Mutating an antibody Fv against RraB

The target is the ribonuclease E inhibitor RraB from Pseudoalteromonas carrageenovora: MNPDLNSINNVFAKMDSNDWGISGDLKWGFFFFSSEKGYLDQIFLELKEHSYVVENIYQNENHEWILQVSKIEVLEPEKLYRRCLAFNQLAETYNAYFDGWDVGNSV

The starting Fv, numbered sequentially along each chain: VH: QVQLVQSGAEVKKPGSSVKVSCKASGGISDFLVLSWVRQAPGQGLEWMGGIFHLFDSINYAQKFQGRVTITADESTSTAYMELSSLRSEDTAVYYCARREGSESRGDLKEVWGQGTMVTVSS VL: QSVLTQPPSVSGAPGQRVTISCTGGNSNSGGPFVLHWYQQLPGAAPKLLIYGNNRRPSGVPDRFSGSQSGTSASLAITGLQADDEADYYCQSLVARLRVWFFGGGTQLTVL

The two are predicted to dock like this:
């Protein structure tokens, strides 16, 4: 993934204008993919100890494995940007790719 | 490009401590993983421990647990490794290494300091 | 405790292909284990050569390649050059503990 702080800032501004409560806890989702499920299992072992939960592990039509994890936390644009840089590195370490993030209400 | 500059060579007596610094040039830096690695003369590489910024954690190799302390000062962009209760077998070059993420997918960069020779002799 | 085993030395002539093995890797998940490879030229700090079993950092030529199968990994060097004469280390991570191990190193001699 190629994270862009300006794009993240724009998403936060849009969320704020729609009263998402961006200063509080939200459910942040993160997506990893690999040709081998075992690499994604190792990424989850790293994340499991830090309050991430698995939402789904599945194989798509192109035989790629996808790991979807989530964490309820307070993020700001710079923290999310740094998280994306770190997740790129985590994925590369385990022969995987970080695909991106999403956000939803925690409640 | 980030450069890591380490403190100068030190000569220490057995039973003392040494504190090696590792400063990132280029201002305040965000690192994702910073490691300390040593190499005794004519020997292989030995990982001592590291700072894992993503997890706010510091981890040590079992061999050094209780003797090594790794810290960082973000205001000066400087990391430190302190090794206590020095023995002659702690004579080695001590390296710091920092993993940089690329803003591009499929690239990983790692920068090493120049090394710090620590000699422990009576 | 994981122990990464490398041959102490390998040699080859200029232009040849050599391989350096690394065995004893382990993963916490039963999946493929993950290795990184380092080159250390005489008198220099180590340099990351291969990461994630088979990926190259920018600036590493494609005559260096990595592979992994079962409990073994290999670094392959094709088109061997005199300045490839160096020590080569594999490195593994224990994912949950975030502890890294180096192999004992392999001295490559170019004949």
């Amino acid at each position: 993934m190629n994270p862009d702080l300006n794009s993240i800032n724009n998403v936060f501004a849009k969320m704020d204008s729609n009263d998402w409560g961006i200063s509080g806890d939200l459910k942040w989702g993160f997506f990893f993919f690999s040709s081998e499920k075992g690499y994604l299992d190792q990424i989850f072992l790293e994340l499991k100890e830090h309050s991430y939960v698995v939402e789904n592990i599945y194989q798509n039509e192109n035989h790629e494995w996808i790991l979807q994890v989530s964490k309820i936390e307070v993020l700001e644009p710079e923290k999310l940007y740094r998280r994306c840089l770190a997740f790129n590195q985590l994925a590369e370490t385990y022969n995987a790719y970080f695909d991106g993030w999403d956000v939803g209400n925690s409640v | 490009q980030v450069q890591l500059v380490q403190s100068g060579a030190e000569v220490k007596k057995p039973g003392s401590s040494v504190k090696v610094s590792c400063k990132a040039s280029g201002g305040i830096s965000d690192f994702l993983v910073l490691s300390w690695v040593r190499q005794a003369p004519g020997q292989g590489l030995e990982w001592m421990g590291g700072i894992f910024h993503l997890f706010d954690s510091i981890n040590y190799a079992q061999k050094f647990q209780g003797r090594v302390t790794i810290t960082a000062d973000e205001s000066t962009s400087t990391a430190y490794m302190e090794l206590s209760s020095l023995r002659s077998e702690d004579t080695a070059v001590y390296y710091c290494a920092r993993r940089e993420g690329s803003e591009s997918r499929g690239d990983l960069k790692e920068v090493w300091g120049q090394g710090t020779m620590v000699t422990v002799s009576s | 405790q994981s122990v990464l085993t490398q041959p102490p030395s390998v040699s080859g002539a200029p232009g040849q292909r050599v391989t350096i093995s690394c065995t004893g890797g382990n993963s916490n998940s039963g999946g493929p284990f993950v290795l990184h490879w380092y080159q250390q030229l005489p008198g220099a700090a180590p340099k990351l050569l291969i990461y994630g079993n088979n990926r190259r950092p920018s600036g590493v030529p494609d005559r260096f390649s990595g592979s992994q199968s079962g409990t073994s990994a290999s670094l392959a060097i094709t088109g061997l050059q005199a300045d490839d004469e160096a020590d080569y280390y594999c490195q593994s991570l224990v994912a949950r503990l975030r502890v890294w191990f180096f192999g004992g190193g392999t001295q490559l001699t170019v004949l």

Every structure and outcome described here is a computed prediction, not a measurement.

1. What does G52N do in CDR-L2 of VL? Result: The variant ranks far worse than the starting design, our first baseline. The backbone of VL Gly52 hydrogen-bonds to target Asn95, and with asparagine there, the model cannot place the antibody reliably. Glycine takes up little room and allows unusual backbone angles, and this site may need either property.

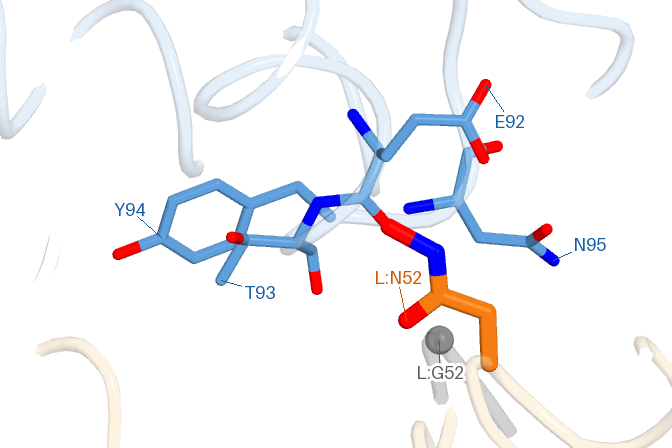
VL G52N beside target Glu92, Thr93, Tyr94 and Asn95, with the old residue in gray, the new in orange and the target's in blue. In every panel, a dashed line is a polar contact in that particular model; the text follows the consensus of the predictions, so the two can differ.

2. How does R55L fare in the same VL loop? Result: It is predicted to destabilize the complex. VL Arg55 forms a salt bridge with target Glu92 and hydrogen-bonds to the backbone of target Asn95 and Ala96. It also lies against target Asn95 and Tyr97, hydrogen-bonding to both. Leucine only grazes Glu92, and its nonpolar side chain cannot sustain that polar network, which probably explains the drop.

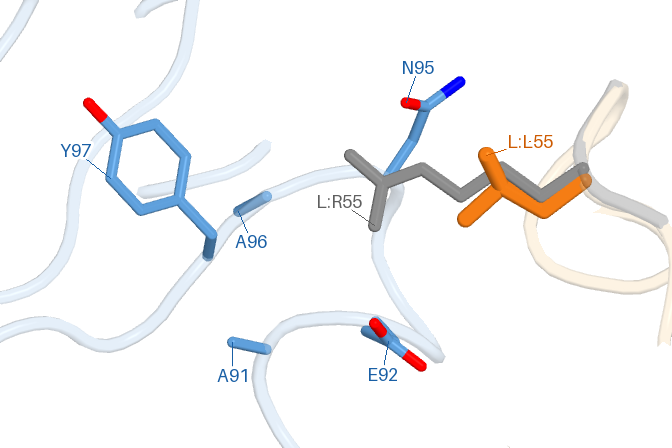
VL R55L with target Glu92, Asn95, Ala96 and Tyr97.

3. What about VL H36Y, in CDR-L1? Result: By the model, this variant is far less likely to bind. VL His36 makes only light contact with target Thr93, yet tyrosine leaves no dependable binding arrangement. The larger ring may crowd the target helix or disturb the antibody's own packing.

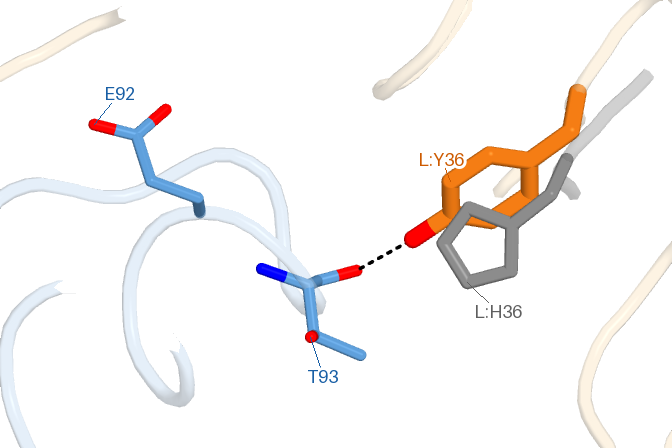
VL H36Y near target Glu92 and Thr93.

4. What happens when VL takes both N28F and L93F? Result: The pair ranks far worse, so the starting design remains the baseline. VL Asn28, in CDR-L1, has no consistent target contact, while VL Leu93, in CDR-L3, rests against target Tyr94. With two phenylalanines the predicted complex becomes uncertain, and the loss cannot be assigned to either mutation alone.

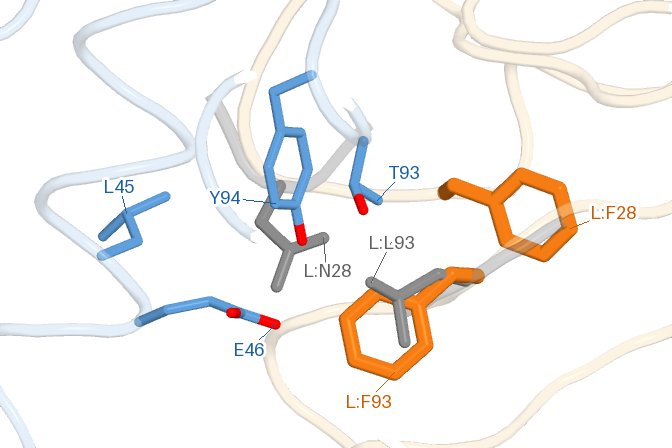
VL N28F and L93F, shown with target Leu45, Glu46, Thr93 and Tyr94.

5. How do F55Y and L108F behave together in VH? Result: They are predicted to stabilize the complex, and both enter the baseline. In CDR-H2, VH Tyr55 keeps the phenylalanine's contacts with target Glu46, Leu47 and His50 and adds a hydrogen bond to Glu46. In CDR-H3, VH Phe108 covers target Gln89, Glu92 and Thr93, where leucine reached only Glu92. Elsewhere, VH Ser102 gains contact with target Asn88 and Gln89, while target Glu46 loses its salt bridge to VL Arg98 and its contact with VL Ala95. The new hydrogen bond and the wider coverage of the helix could both help, but this variant does not separate them.

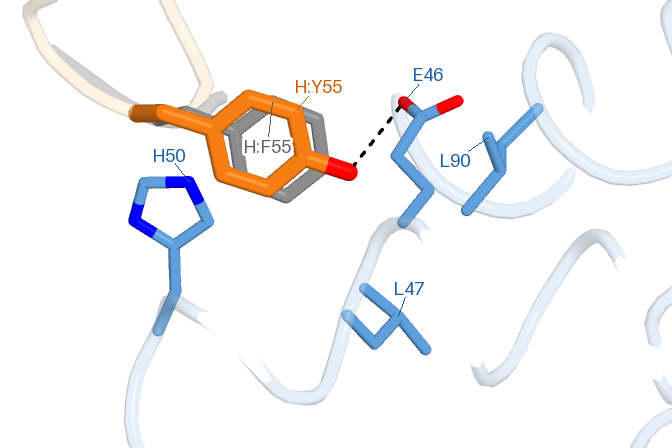
VH F55Y with target Glu46, Leu47, His50 and Leu90.

6. What does VL G52I do on this baseline? Result: It ranks far worse. The glycine's backbone hydrogen-bonds to target Asn95, whereas the isoleucine variant finds no convincing position on the target. A branched, nonpolar side chain fares as polar asparagine did, suggesting a problem of space or backbone shape.

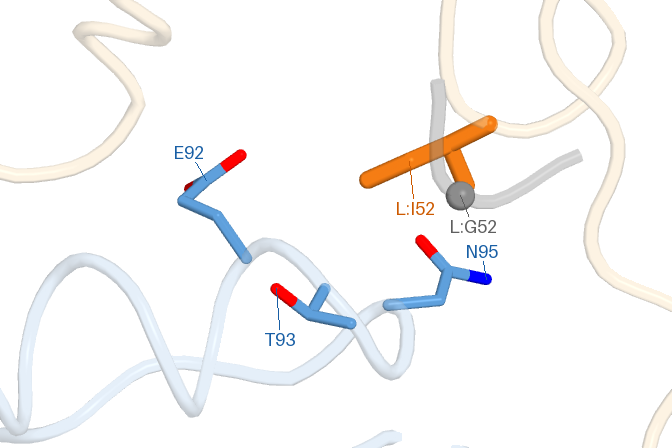
VL G52I beside target Glu92, Thr93 and Asn95.

7. What is the effect of VL R55K, which keeps the positive charge? Result: Binding becomes less likely, by the model. Lysine retains the salt bridge to target Glu92 and a hydrogen bond to target Asn95, but gives up arginine's bonds to the target backbone and its contact with target Tyr97. VL Tyr51 also lets go of Glu92, although VH Leu32 and VH Lys109 pick up target Leu90 and Gln89, respectively. Charge alone seems insufficient: arginine's flat guanidinium group can donate hydrogen bonds in several directions while lying against its neighbors.

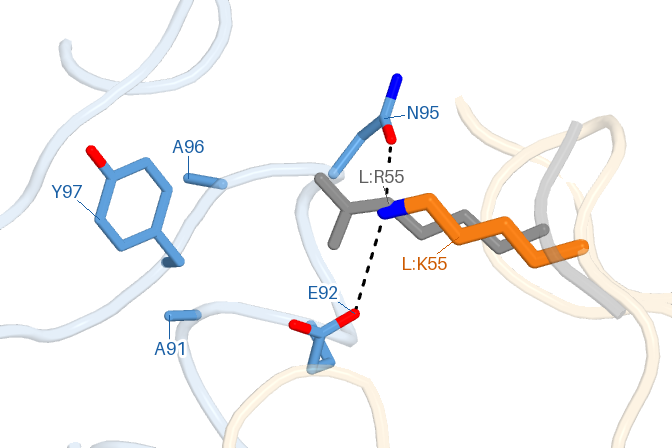
VL R55K with target Glu92, Asn95, Ala96 and Tyr97.

8. Where does VL G52L rank? Result: Far worse than the baseline. Replacing the glycine that bonds to target Asn95 again leaves no trustworthy complex. Leucine branches farther from the backbone than isoleucine does, so the branch point is unlikely to be the issue. The site appears to need glycine's small size or flexibility.

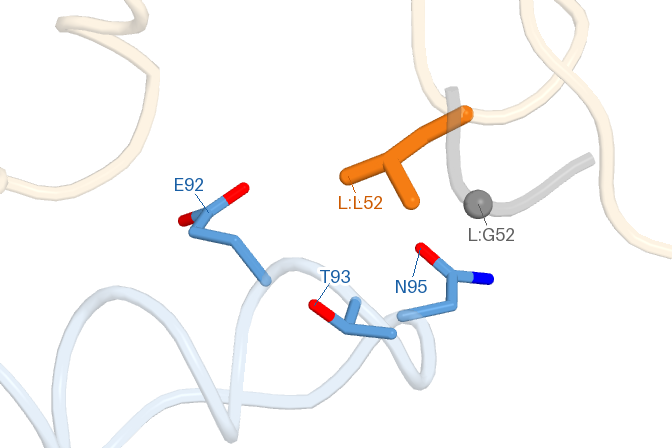
VL G52L beside target Glu92, Thr93 and Asn95.

9. What follows from VL G31L, in CDR-L1? Result: The variant ranks better and becomes the baseline. VL Gly31 only brushes target Gly38 and Gln42, while leucine settles against Gln42. It plausibly fills open space beside this helix, since even a polar glutamine offers methylene groups for nonpolar packing.

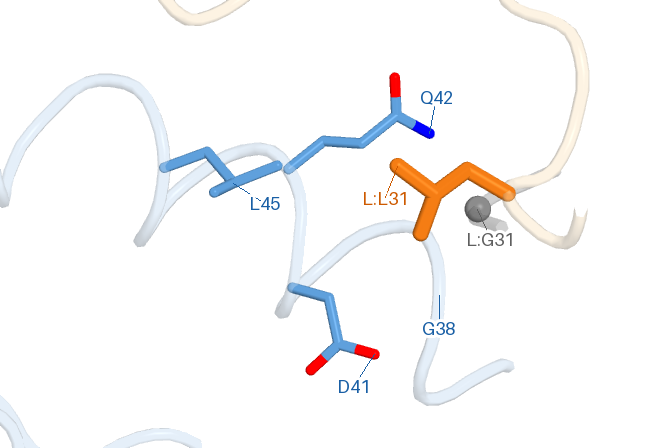
VL G31L with target Gly38, Asp41, Gln42 and Leu45.

10. How does VH L32V, in CDR-H1, compare? Result: The model finds it more likely to bind, and the mutation is carried forward. Valine sits against target Ala86 and Gln89 just as leucine does. The shorter, less flexible side chain may fit more easily, but the contacts do not explain the gain.

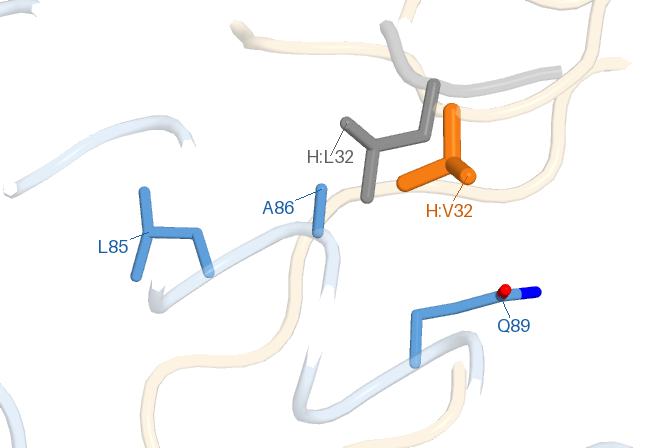
VH L32V near target Leu85, Ala86 and Gln89.

11. What does VH Y55G do to the design? Result: It is predicted to destabilize the complex, so tyrosine stays. Glycine loses the hydrogen bond to target Glu46 and the ring's packing against target Glu46, Leu47 and His50. Contacts with target Phe33, Thr93 and Ala96 also slip elsewhere, while VH Ser102 gains one with target Gln89. This suggests that the ring matters, though it does not isolate the value of the hydroxyl.

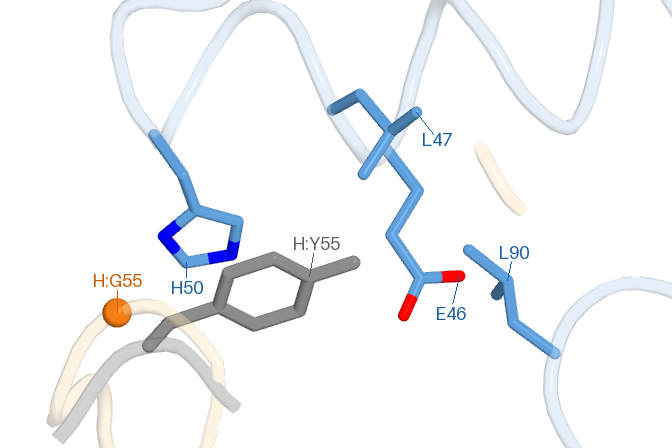
VH Y55G with target Glu46, Leu47, His50 and Leu90.

12. What comes of VH S104N, in CDR-H3? Result: It ranks about level with the baseline and is not kept. VH Ser104 skims target Met1, Asn2, Asn88 and Glu92, and asparagine forms a hydrogen bond to Asn2. A bond to the target's N-terminal loop may be worth little because it competes with water.

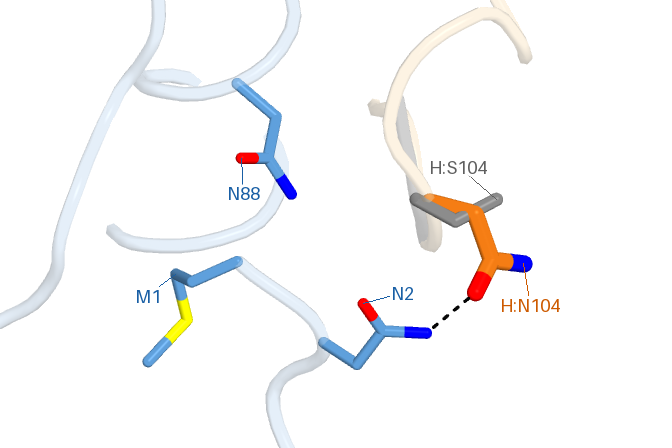
VH S104N near target Met1, Asn2 and Asn88.

13. And VH E100R combined with VH S104R? Result: Predicted stability is essentially unchanged, and the baseline stands. Both CDR-H3 arginines keep the faint contacts of the residues they replace, VH Arg100 with target Gln89 and VH Arg104 with target Met1, Asn2, Asn88 and Glu92. Neither forms a salt bridge with the target, which may be why the added positive charge achieves so little.

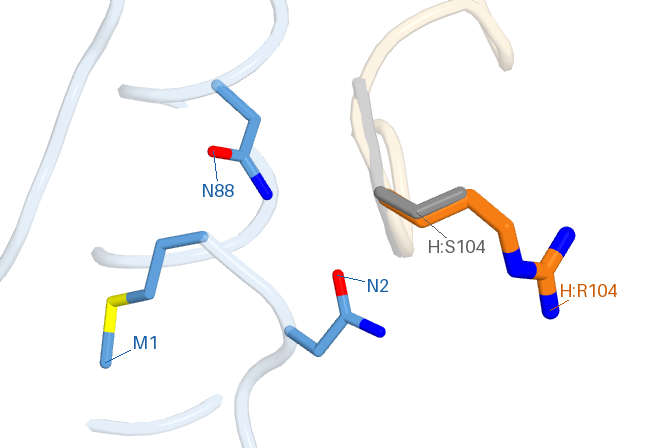
VH S104R near target Met1, Asn2 and Asn88.

14. How does the design respond to VH R105K? Result: It is about as likely to bind, by the model, and arginine is retained. In CDR-H3, VH Arg105 lies against target Phe33 and Tyr97, while lysine reaches only Tyr97. Unlike VL Arg55, this arginine seems to serve mainly as a long packing surface, which lysine can also offer.

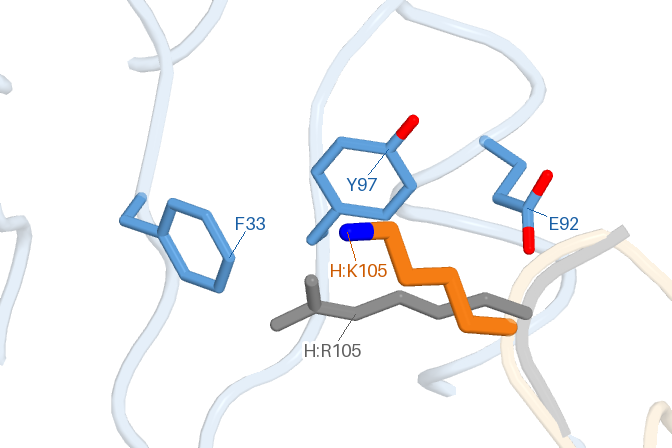
VH R105K with target Phe33, Glu92 and Tyr97.

15. What does VH L54W do in CDR-H2? Result: It ranks about the same and is not adopted. Leucine contacts target Phe87. Tryptophan instead spreads across target Glu46, Ala86, Leu90, Thr93 and Tyr94 and hydrogen-bonds to target Gln89, and VH Ser102, VL Leu93 and VL Ala95 gain contacts too. However, VH Tyr55 loses target Leu47, VH Arg105 loses target Phe33, and VL Tyr51 loses its hydrogen bond to target Glu92. The gains and losses may cancel out.

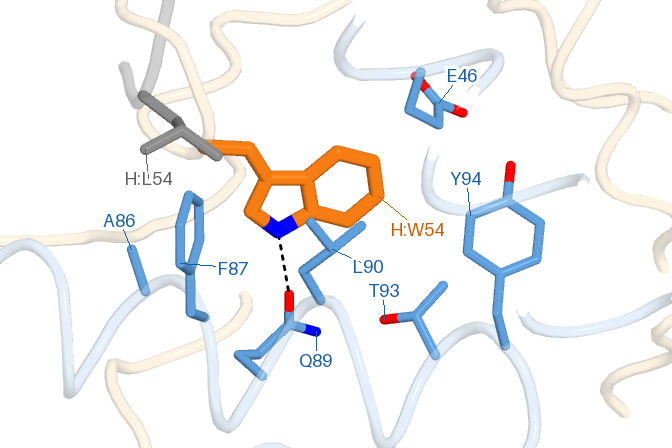
VH L54W among target Glu46, Ala86, Phe87, Gln89, Leu90, Thr93 and Tyr94.

The best design carries VH L32V, F55Y and L108F together with VL G31L. It ranks far better than the start, and its interface is predicted with confidence.

Its sequence: VH: QVQLVQSGAEVKKPGSSVKVSCKASGGISDFVVLSWVRQAPGQGLEWMGGIFHLYDSINYAQKFQGRVTITADESTSTAYMELSSLRSEDTAVYYCARREGSESRGDFKEVWGQGTMVTVSS VL: QSVLTQPPSVSGAPGQRVTISCTGGNSNSGLPFVLHWYQQLPGAAPKLLIYGNNRRPSGVPDRFSGSQSGTSASLAITGLQADDEADYYCQSLVARLRVWFFGGGTQLTVL

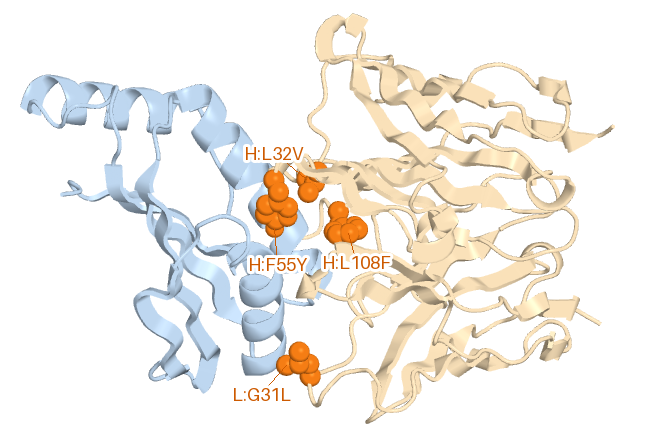
The final complex, with RraB in pale blue, the Fv in pale orange and the mutated side chains as orange spheres.

The predictions favor a binder that holds the target's Glu92 to Tyr97 stretch through precise polar contacts. That means arginine at VL 55, since both leucine and lysine rank worse, and glycine at VL 52. VL Tyr51 and the backbone of VH Gly106 add hydrogen bonds to target Glu92.

Along the target's helices, the model prefers aromatic and aliphatic side chains of fitting size: leucine at VL 31 against target Gln42, and valine at VH 32 against target Ala86 and Gln89. Favored as a pair are tyrosine at VH 55, by target Glu46, Leu47 and His50, and phenylalanine at VH 108, over target Gln89, Glu92 and Thr93.

The predictions argue against bulk at VL 52, tyrosine at VL 36, phenylalanines at VL 28 and 93 together, and removing the ring at VH 55. The mutations tried at VH 54, 100, 104 and 105 make little difference, so extra contacts or charge alone do not ensure better predicted binding.